Scientist: The target is a Zn-ribbon motif protein, with this sequence: MAKPNKKGPTKTVDVLCAGCKTQLFKYRKGGKGALVKCFKERITKDFTNEPCICPQCKVQFARDTLVRGTPAYKMIGGKVTAK

The starting minibinder is: SSPLHRRIVRLLDRADARMEETQDMINQLQYRFPGSRRVRRLKRKVANVNDQLDYIDAIFEQGGSPQEMLRRIRRFRRDGRRVRRLLRRKLRSQ

Predicted structure:
């Protein structure tokens, strides 16, 4: 039985704290642009201990939010990089 | 959902993509021109445009006025286009 086409992004990126380079997430990124909104359902691995807070340097890198009903992080500009 | 609601959802999806593009452009400028006063000013303009979108998102989540959202979306698009023009001009400069 053939499965339907996969839905969602096909590439996983590492999301790092911009200041201390500690890895925060592995994330299935769909678009080409910078990560501005990070959907929680696309986080494949979470290395944080506390939501929105870098586990190493304790900087806040995001705010908790909803994007049209879907749980997400709103990333604070300049606080994360994705590679 | 209503045709107006669906239109607003589509506009906000496009706004998210435009915001990602805009943030990518300022990230490139910060990498190329570290410490530039002009780039710091452009970063503030990008942040202001992002704040406009955050406010629209908040209106949407609270079930706020479709007419207010449409007005603010138009402003966001206008201001975003202007900021992206400035960013592209700086990205082309040597």
């Amino acid at each position: 039985m053939a499965k339907p086409n996969k839905k969602g992004p096909t590439k996983t990126v590492d999301v790092l704290c911009a200041g201390c380079k500690t890895q925060l997430f592995k994330y299935r990124k769909g678009g080409k642009g910078a990560l501005v909104k990070c959907f929680k359902e696309r986080i494949t691995k979470d290395f944080t201990n506390e939501p929105c807070i870098c586990p190493q340097c304790k900087v806040q890198f995001a705010r908790d939010t909803l994007v049209r009903g879907t749980p997400a992080y709103k990333m604070i500009g300049g606080k994360v990089t994705a590679k | 959902s209503s045709p107006l609601h669906r239109r607003i959802v589509r506009l906000l999806d496009r706004a998210d993509a435009r915001m990602e593009e805009t943030q990518d452009m300022i990230n490139q400028l910060q990498y190329r021109f570290p410490g530039s006063r002009r780039v710091r000013r452009l970063k503030r303009k990008v942040a202001n445009v992002n704040d406009q979108l955050d406010y629209i998102d908040a209106i949407f989540e609270q079930g706020g006025s479709p007419q207010e959202m449409l007005r603010r979306i138009r402003r966001f698009r206008r201001d975003g286009r202007r900021v992206r023009r400035l960013l592209r001009r700086k990205l082309r400069s040597q």

All structures and outcomes here come from computational predictions of the interface, not from measurements.

What does Gln23Met, in the binder's first helix, do?

Colleague: Predicted binding is about the same. Methionine rests against the target's Ala34 and Val36 just as glutamine does, so the amide seems dispensable. Gln23 stays.

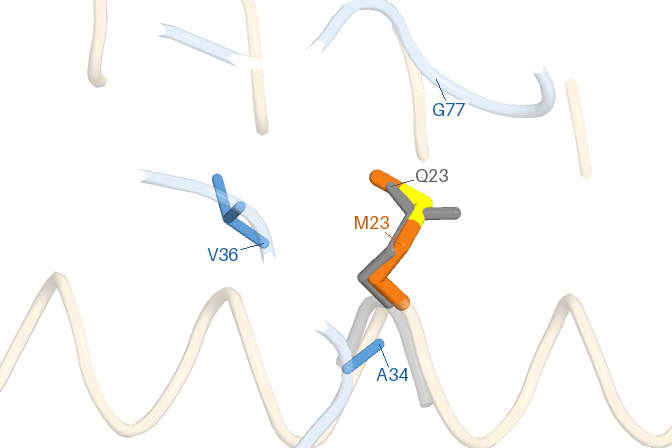
Gln23Met, with the old side chain gray, the new one orange, and target Ala34, Val36 and Gly77 blue. Here and below, any dashes link polar atoms that lie close in one sampled model; only those that persist from model to model count as bonds in the text.

Scientist: And Glu61His, in the second helix?

Colleague: That weakens predicted binding. Glutamate touches target Leu66 and hydrogen-bonds to the backbone of target Arg68. The mutant has no reliable placement, perhaps because a rigid ring cannot reproduce that bond.

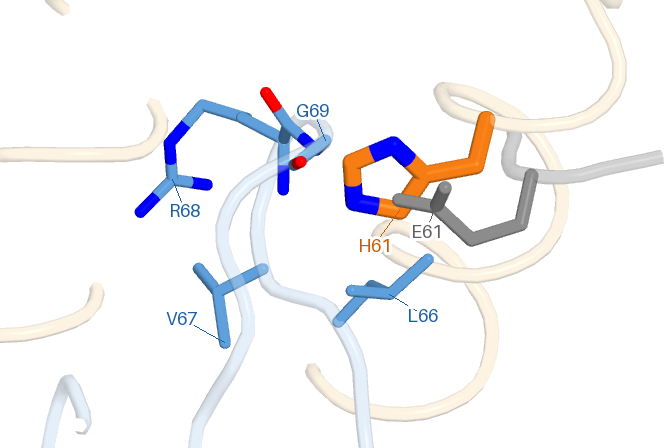
Glu61His beside target Leu66, Val67 and Arg68.

Scientist: What about Gln23Met together with Glu61Trp?

Colleague: Predicted binding is much weaker, with no dependable bound arrangement. Since Gln23Met alone changes little, suspicion falls on the bulky tryptophan replacing glutamate's hydrogen-bonding group.

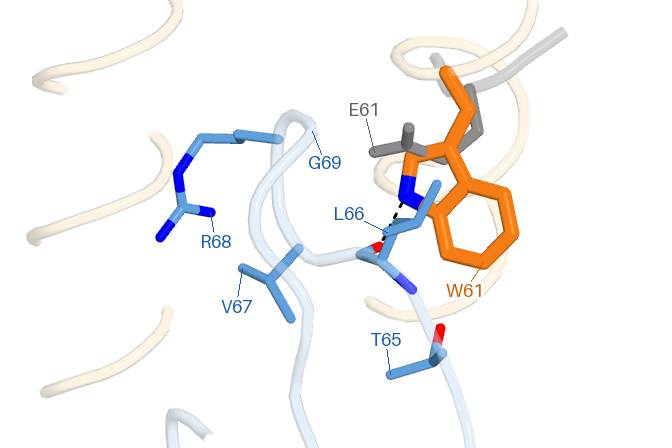
Glu61Trp near target Thr65, Leu66 and Arg68.

Scientist: Next door, how does Phe60Leu fare?

Colleague: It is predicted to bind more weakly. Phe60 lies against target Arg68, while the mutant's docking is uncertain. An aromatic face probably supports arginine better than a smaller, branched side chain.

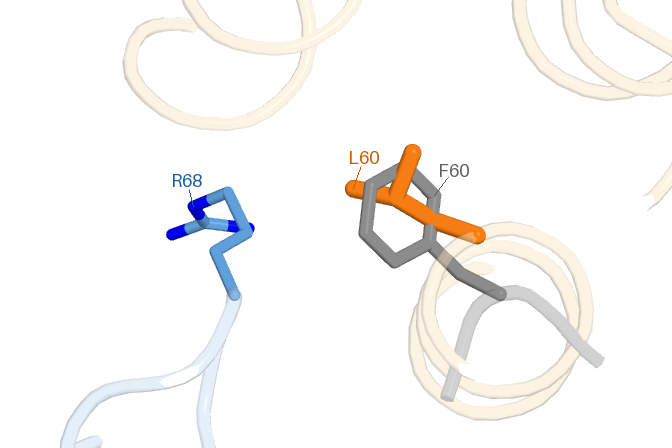
Phe60Leu with target Arg68.

Scientist: What happens with Asp16Asn, in the first helix?

Colleague: Computed binding becomes far weaker. Asp16 forms salt bridges with target Lys37 and Arg68. Asparagine is similar in size but neutral, and the mutant finds no clear fit, suggesting that the charge matters.

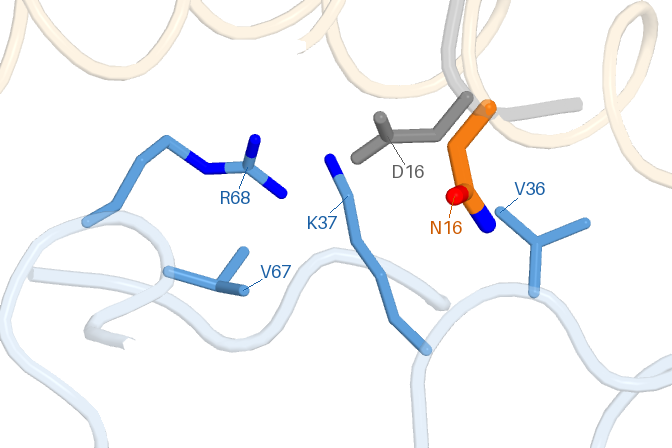
Asp16Asn near target Lys37 and Arg68.

Scientist: And Glu20Trp, a turn further along?

Colleague: Much weaker binding is predicted. Glu20 nestles against target Gly33 and Val36, and its backbone hydrogen-bonds to that of target Ala34. The mutant cannot be placed reliably; tryptophan may obstruct this close approach.

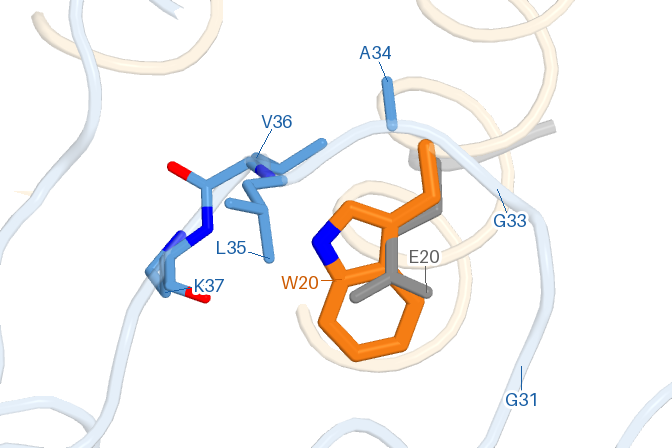
Glu20Trp near target Gly33, Ala34 and Val36.

Scientist: How about Asn27Asp, on the same helix?

Colleague: Predicted binding is stronger, making this the best design so far, and Asp27 carries forward. Either residue only grazes target Ala34, so contacts don't explain the gain. The added negative charge may suit a target rich in lysine and arginine.

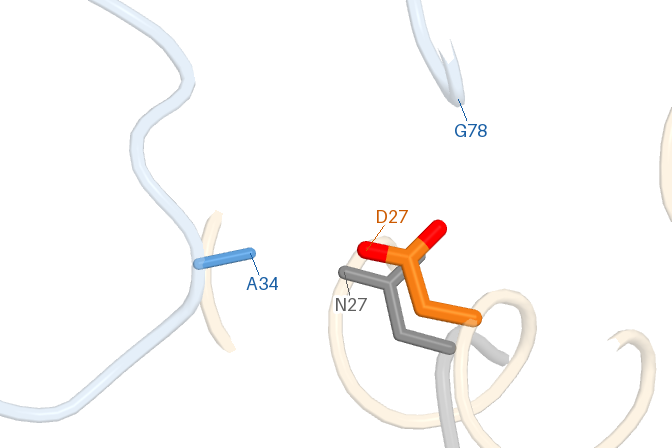
Asn27Asp with target Ala34 and Gly78.

Scientist: What do Asp16Thr and Asn50Ser, one on each helix, do together?

Colleague: They leave predicted binding far weaker and the docking unresolved. Threonine lacks the charge for Asp16's salt bridges, and serine may be too short for Asn50's hydrogen bond to target Lys74. Their shares cannot be separated.

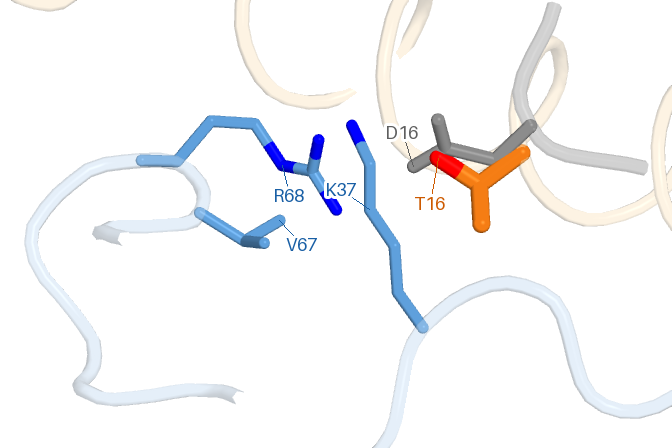
Asp16Thr beside target Lys37, Val67 and Arg68.

Scientist: And Gln30Met, late in the first helix?

Colleague: Predicted binding is essentially unchanged. Neither side chain keeps a consistent contact with the target, which probably explains the indifference. Gln30 remains.

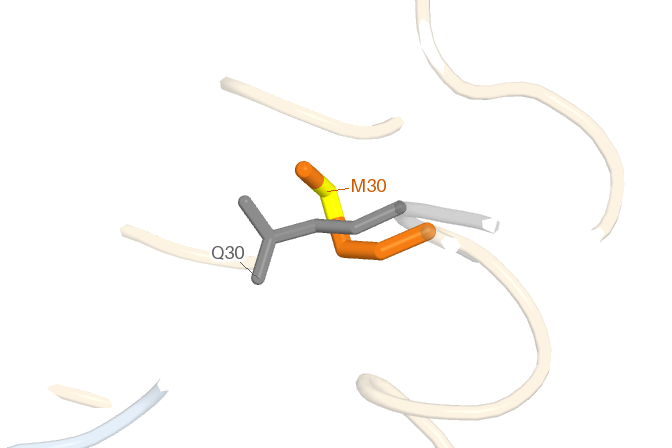
Gln30Met, with no target residue close enough to draw.

Scientist: What about pairing Leu12Ala with Gln23Asn in that helix?

Colleague: The pair is expected to bind much more weakly. Leu12 leans on target Arg68, and Gln23 on target Ala34 and Val36. Shortening both plausibly removes packing, and no convincing complex emerges, but either mutation could be responsible.

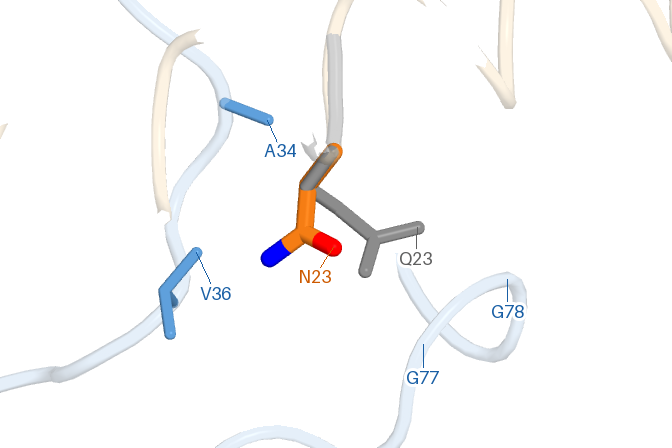
Gln23Asn, overlaid on the earlier design's pose, near target Ala34 and Val36.

Scientist: What does Lys43Arg do in the second helix?

Colleague: It strengthens predicted binding and joins the best design so far. Lysine brushes target Gly77, whereas arginine brushes Gly78 too. Its broader charged tip may suit that loop, though such faint contacts are a thin explanation.

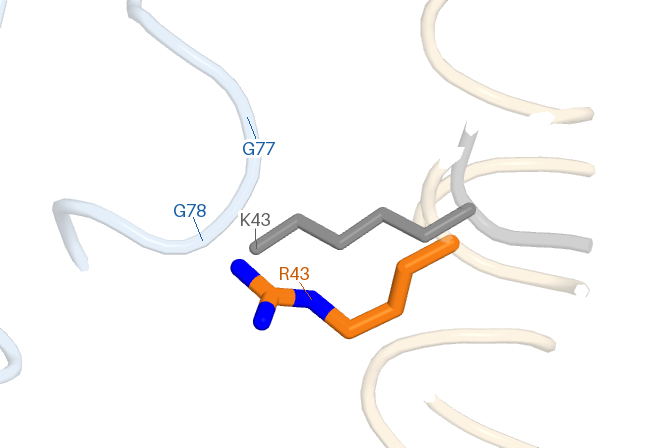
Lys43Arg beside target Gly77 and Gly78.

Scientist: And Asp13Gln, in the first helix?

Colleague: Modelled binding is much weaker. Asp13 makes a salt bridge with target Arg68, which neutral glutamine cannot do. That loss may be why the mutant has no well-defined position on the target.

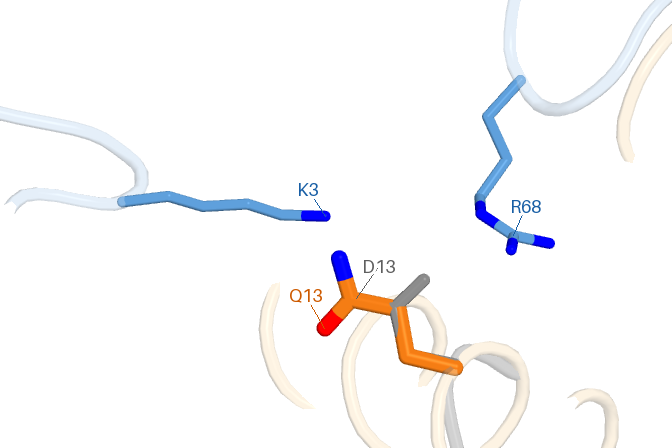
Asp13Gln, overlaid on the earlier design's pose, with target Lys3 and Arg68.

Scientist: How does Glu61Val fare?

Colleague: Far weaker binding is predicted. Valine still touches target Leu66, but loses glutamate's packing against target Arg68 and the hydrogen bond to its backbone. Binder Val9 also loses touch with that arginine. Nonpolar contact alone seems insufficient here.

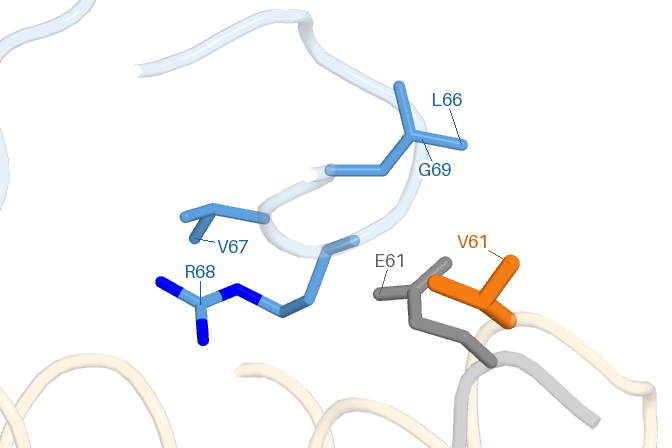
Glu61Val near target Leu66 and Arg68.

Scientist: What about Leu11Lys, in the first helix, with Glu61Asn?

Colleague: Predicted binding is much stronger, and both mutations enter the best design so far. Asn61 trades glutamate's contacts for a hydrogen bond to the backbone of target Leu66, so a compact polar group may suit this spot. Binder position 11 has no lasting target contact before or after, but neither mutation appears alone, so the credit stays with the pair.

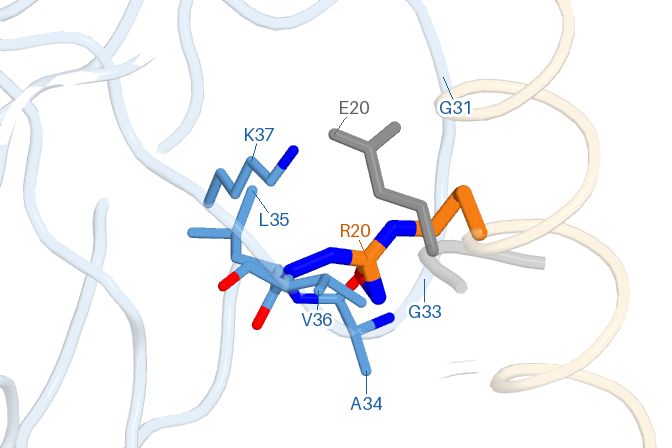
Glu20Arg near target Gly33, Ala34 and Val36.

Scientist: Stepping back to the design just before that pair, what does Glu20Arg do?

Colleague: Against that design, predicted binding is much weaker, so Glu20 stays. Glutamate fits against target Gly33, Ala34 and Val36, with a backbone hydrogen bond to Ala34. The mutant has no trustworthy placement; arginine may crowd the loop or be repelled by the positive surface.

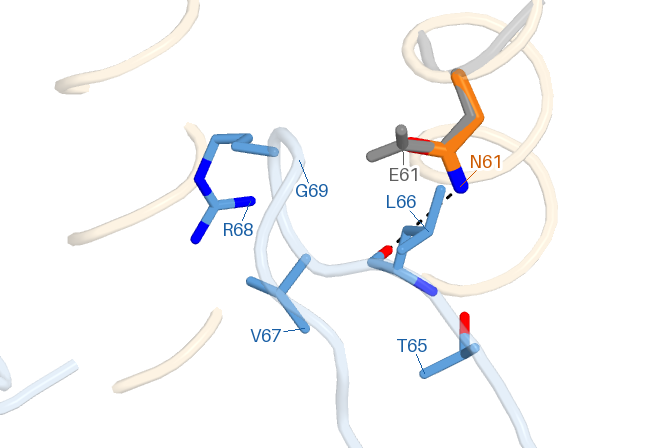
Glu61Asn, from the pair that follows Glu20Arg, near target Leu66 and Arg68.

Scientist: With Lys11 and Asn61 in place, what does Asp24Asn do in the first helix?

Colleague: It makes predicted binding far weaker. Both residues sit against target Gly33 and Ala34, so the contacts don't account for it. Losing a negative charge may reduce longer-range attraction to the target.

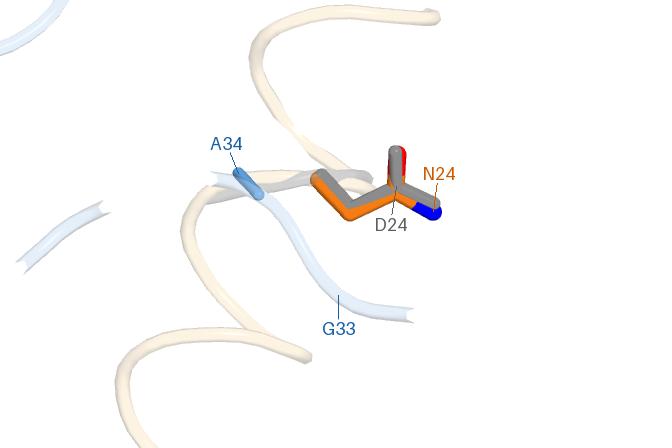
Asp24Asn beside target Gly33 and Ala34.

Scientist: And Asp16Tyr combined with Phe60Tyr?

Colleague: This mutant is predicted to bind more weakly. Tyr60 keeps the contact with target Arg68. Tyr16 touches target Val36, Lys37, Val67 and Lys74 but gives up aspartate's salt bridges.

The surroundings shift too. Target Lys37 gains a salt bridge with binder Glu20 and loses one with binder Asp57, which now touches target Val67. Binder Gln23 moves from target Val36 to Gly77, and binder Val9 leaves target Arg68. The new packing may only partly repay the lost charge pairs, though neither mutation is isolated.

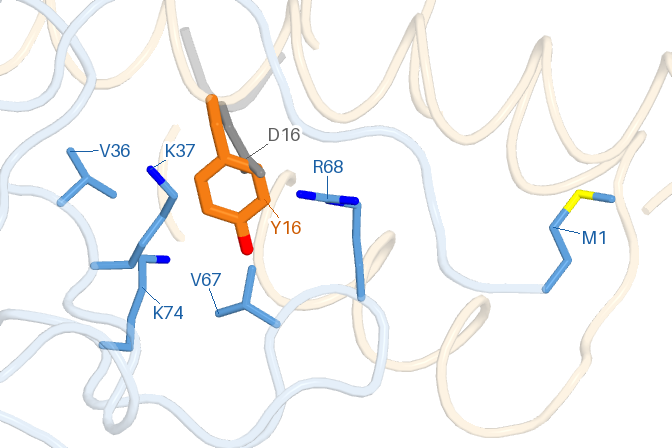
Asp16Tyr among target Val36, Lys37, Val67, Arg68 and Lys74.

Scientist: Which design is best overall?

Colleague: The one carrying Leu11Lys, Asn27Asp, Lys43Arg and Glu61Asn. Its interface is confidently modelled, and its predicted binding is much stronger than the starting design's. Its sequence is: SSPLHRRIVRKLDRADARMEETQDMIDQLQYRFPGSRRVRRLRRKVANVNDQLDYIDAIFNQGGSPQEMLRRIRRFRRDGRRVRRLLRRKLRSQ

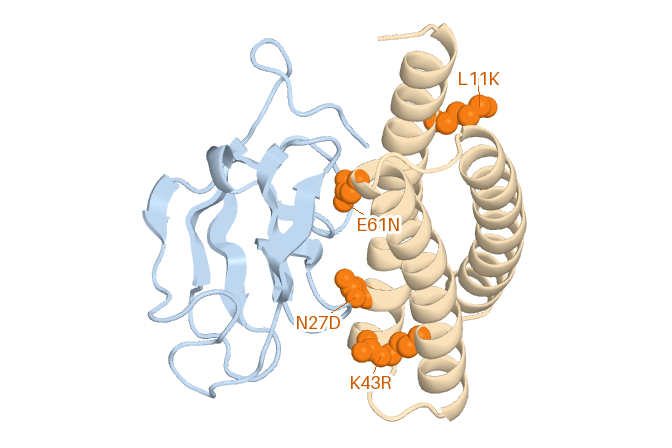
The final complex, with the target pale blue, the binder pale orange, and side chains that differ from the start as orange spheres.

Scientist: So what does this target want from a binder?

Colleague: The predictions favor acidic side chains facing its lysines and arginines. Binder Asp13 pairs with target Lys3 and Arg68, binder Asp16 and Asp57 with target Lys37 and Arg68, and binder Asp54 with target Arg63 and Lys74. Aspartate is also preferred to asparagine at binder positions 24 and 27, and arginine to lysine at 43.

Packing completes the fit. Binder Val9, Leu12 and aromatic Phe60 surround target Arg68, while binder Met19, Glu20, Gln23 and Asp24 cover the target patch of Gly33, Ala34 and Val36. Compact amides add hydrogen bonds: binder Asn50 to target Lys74, and binder Asn61, favored together with Lys11, to the backbone of target Leu66.

In the binder, the predictions argue against neutralizing positions 13, 16 or 24, putting tryptophan or arginine at 20, exchanging the ring at 60 for leucine, and placing a ring or a purely nonpolar side chain at 61.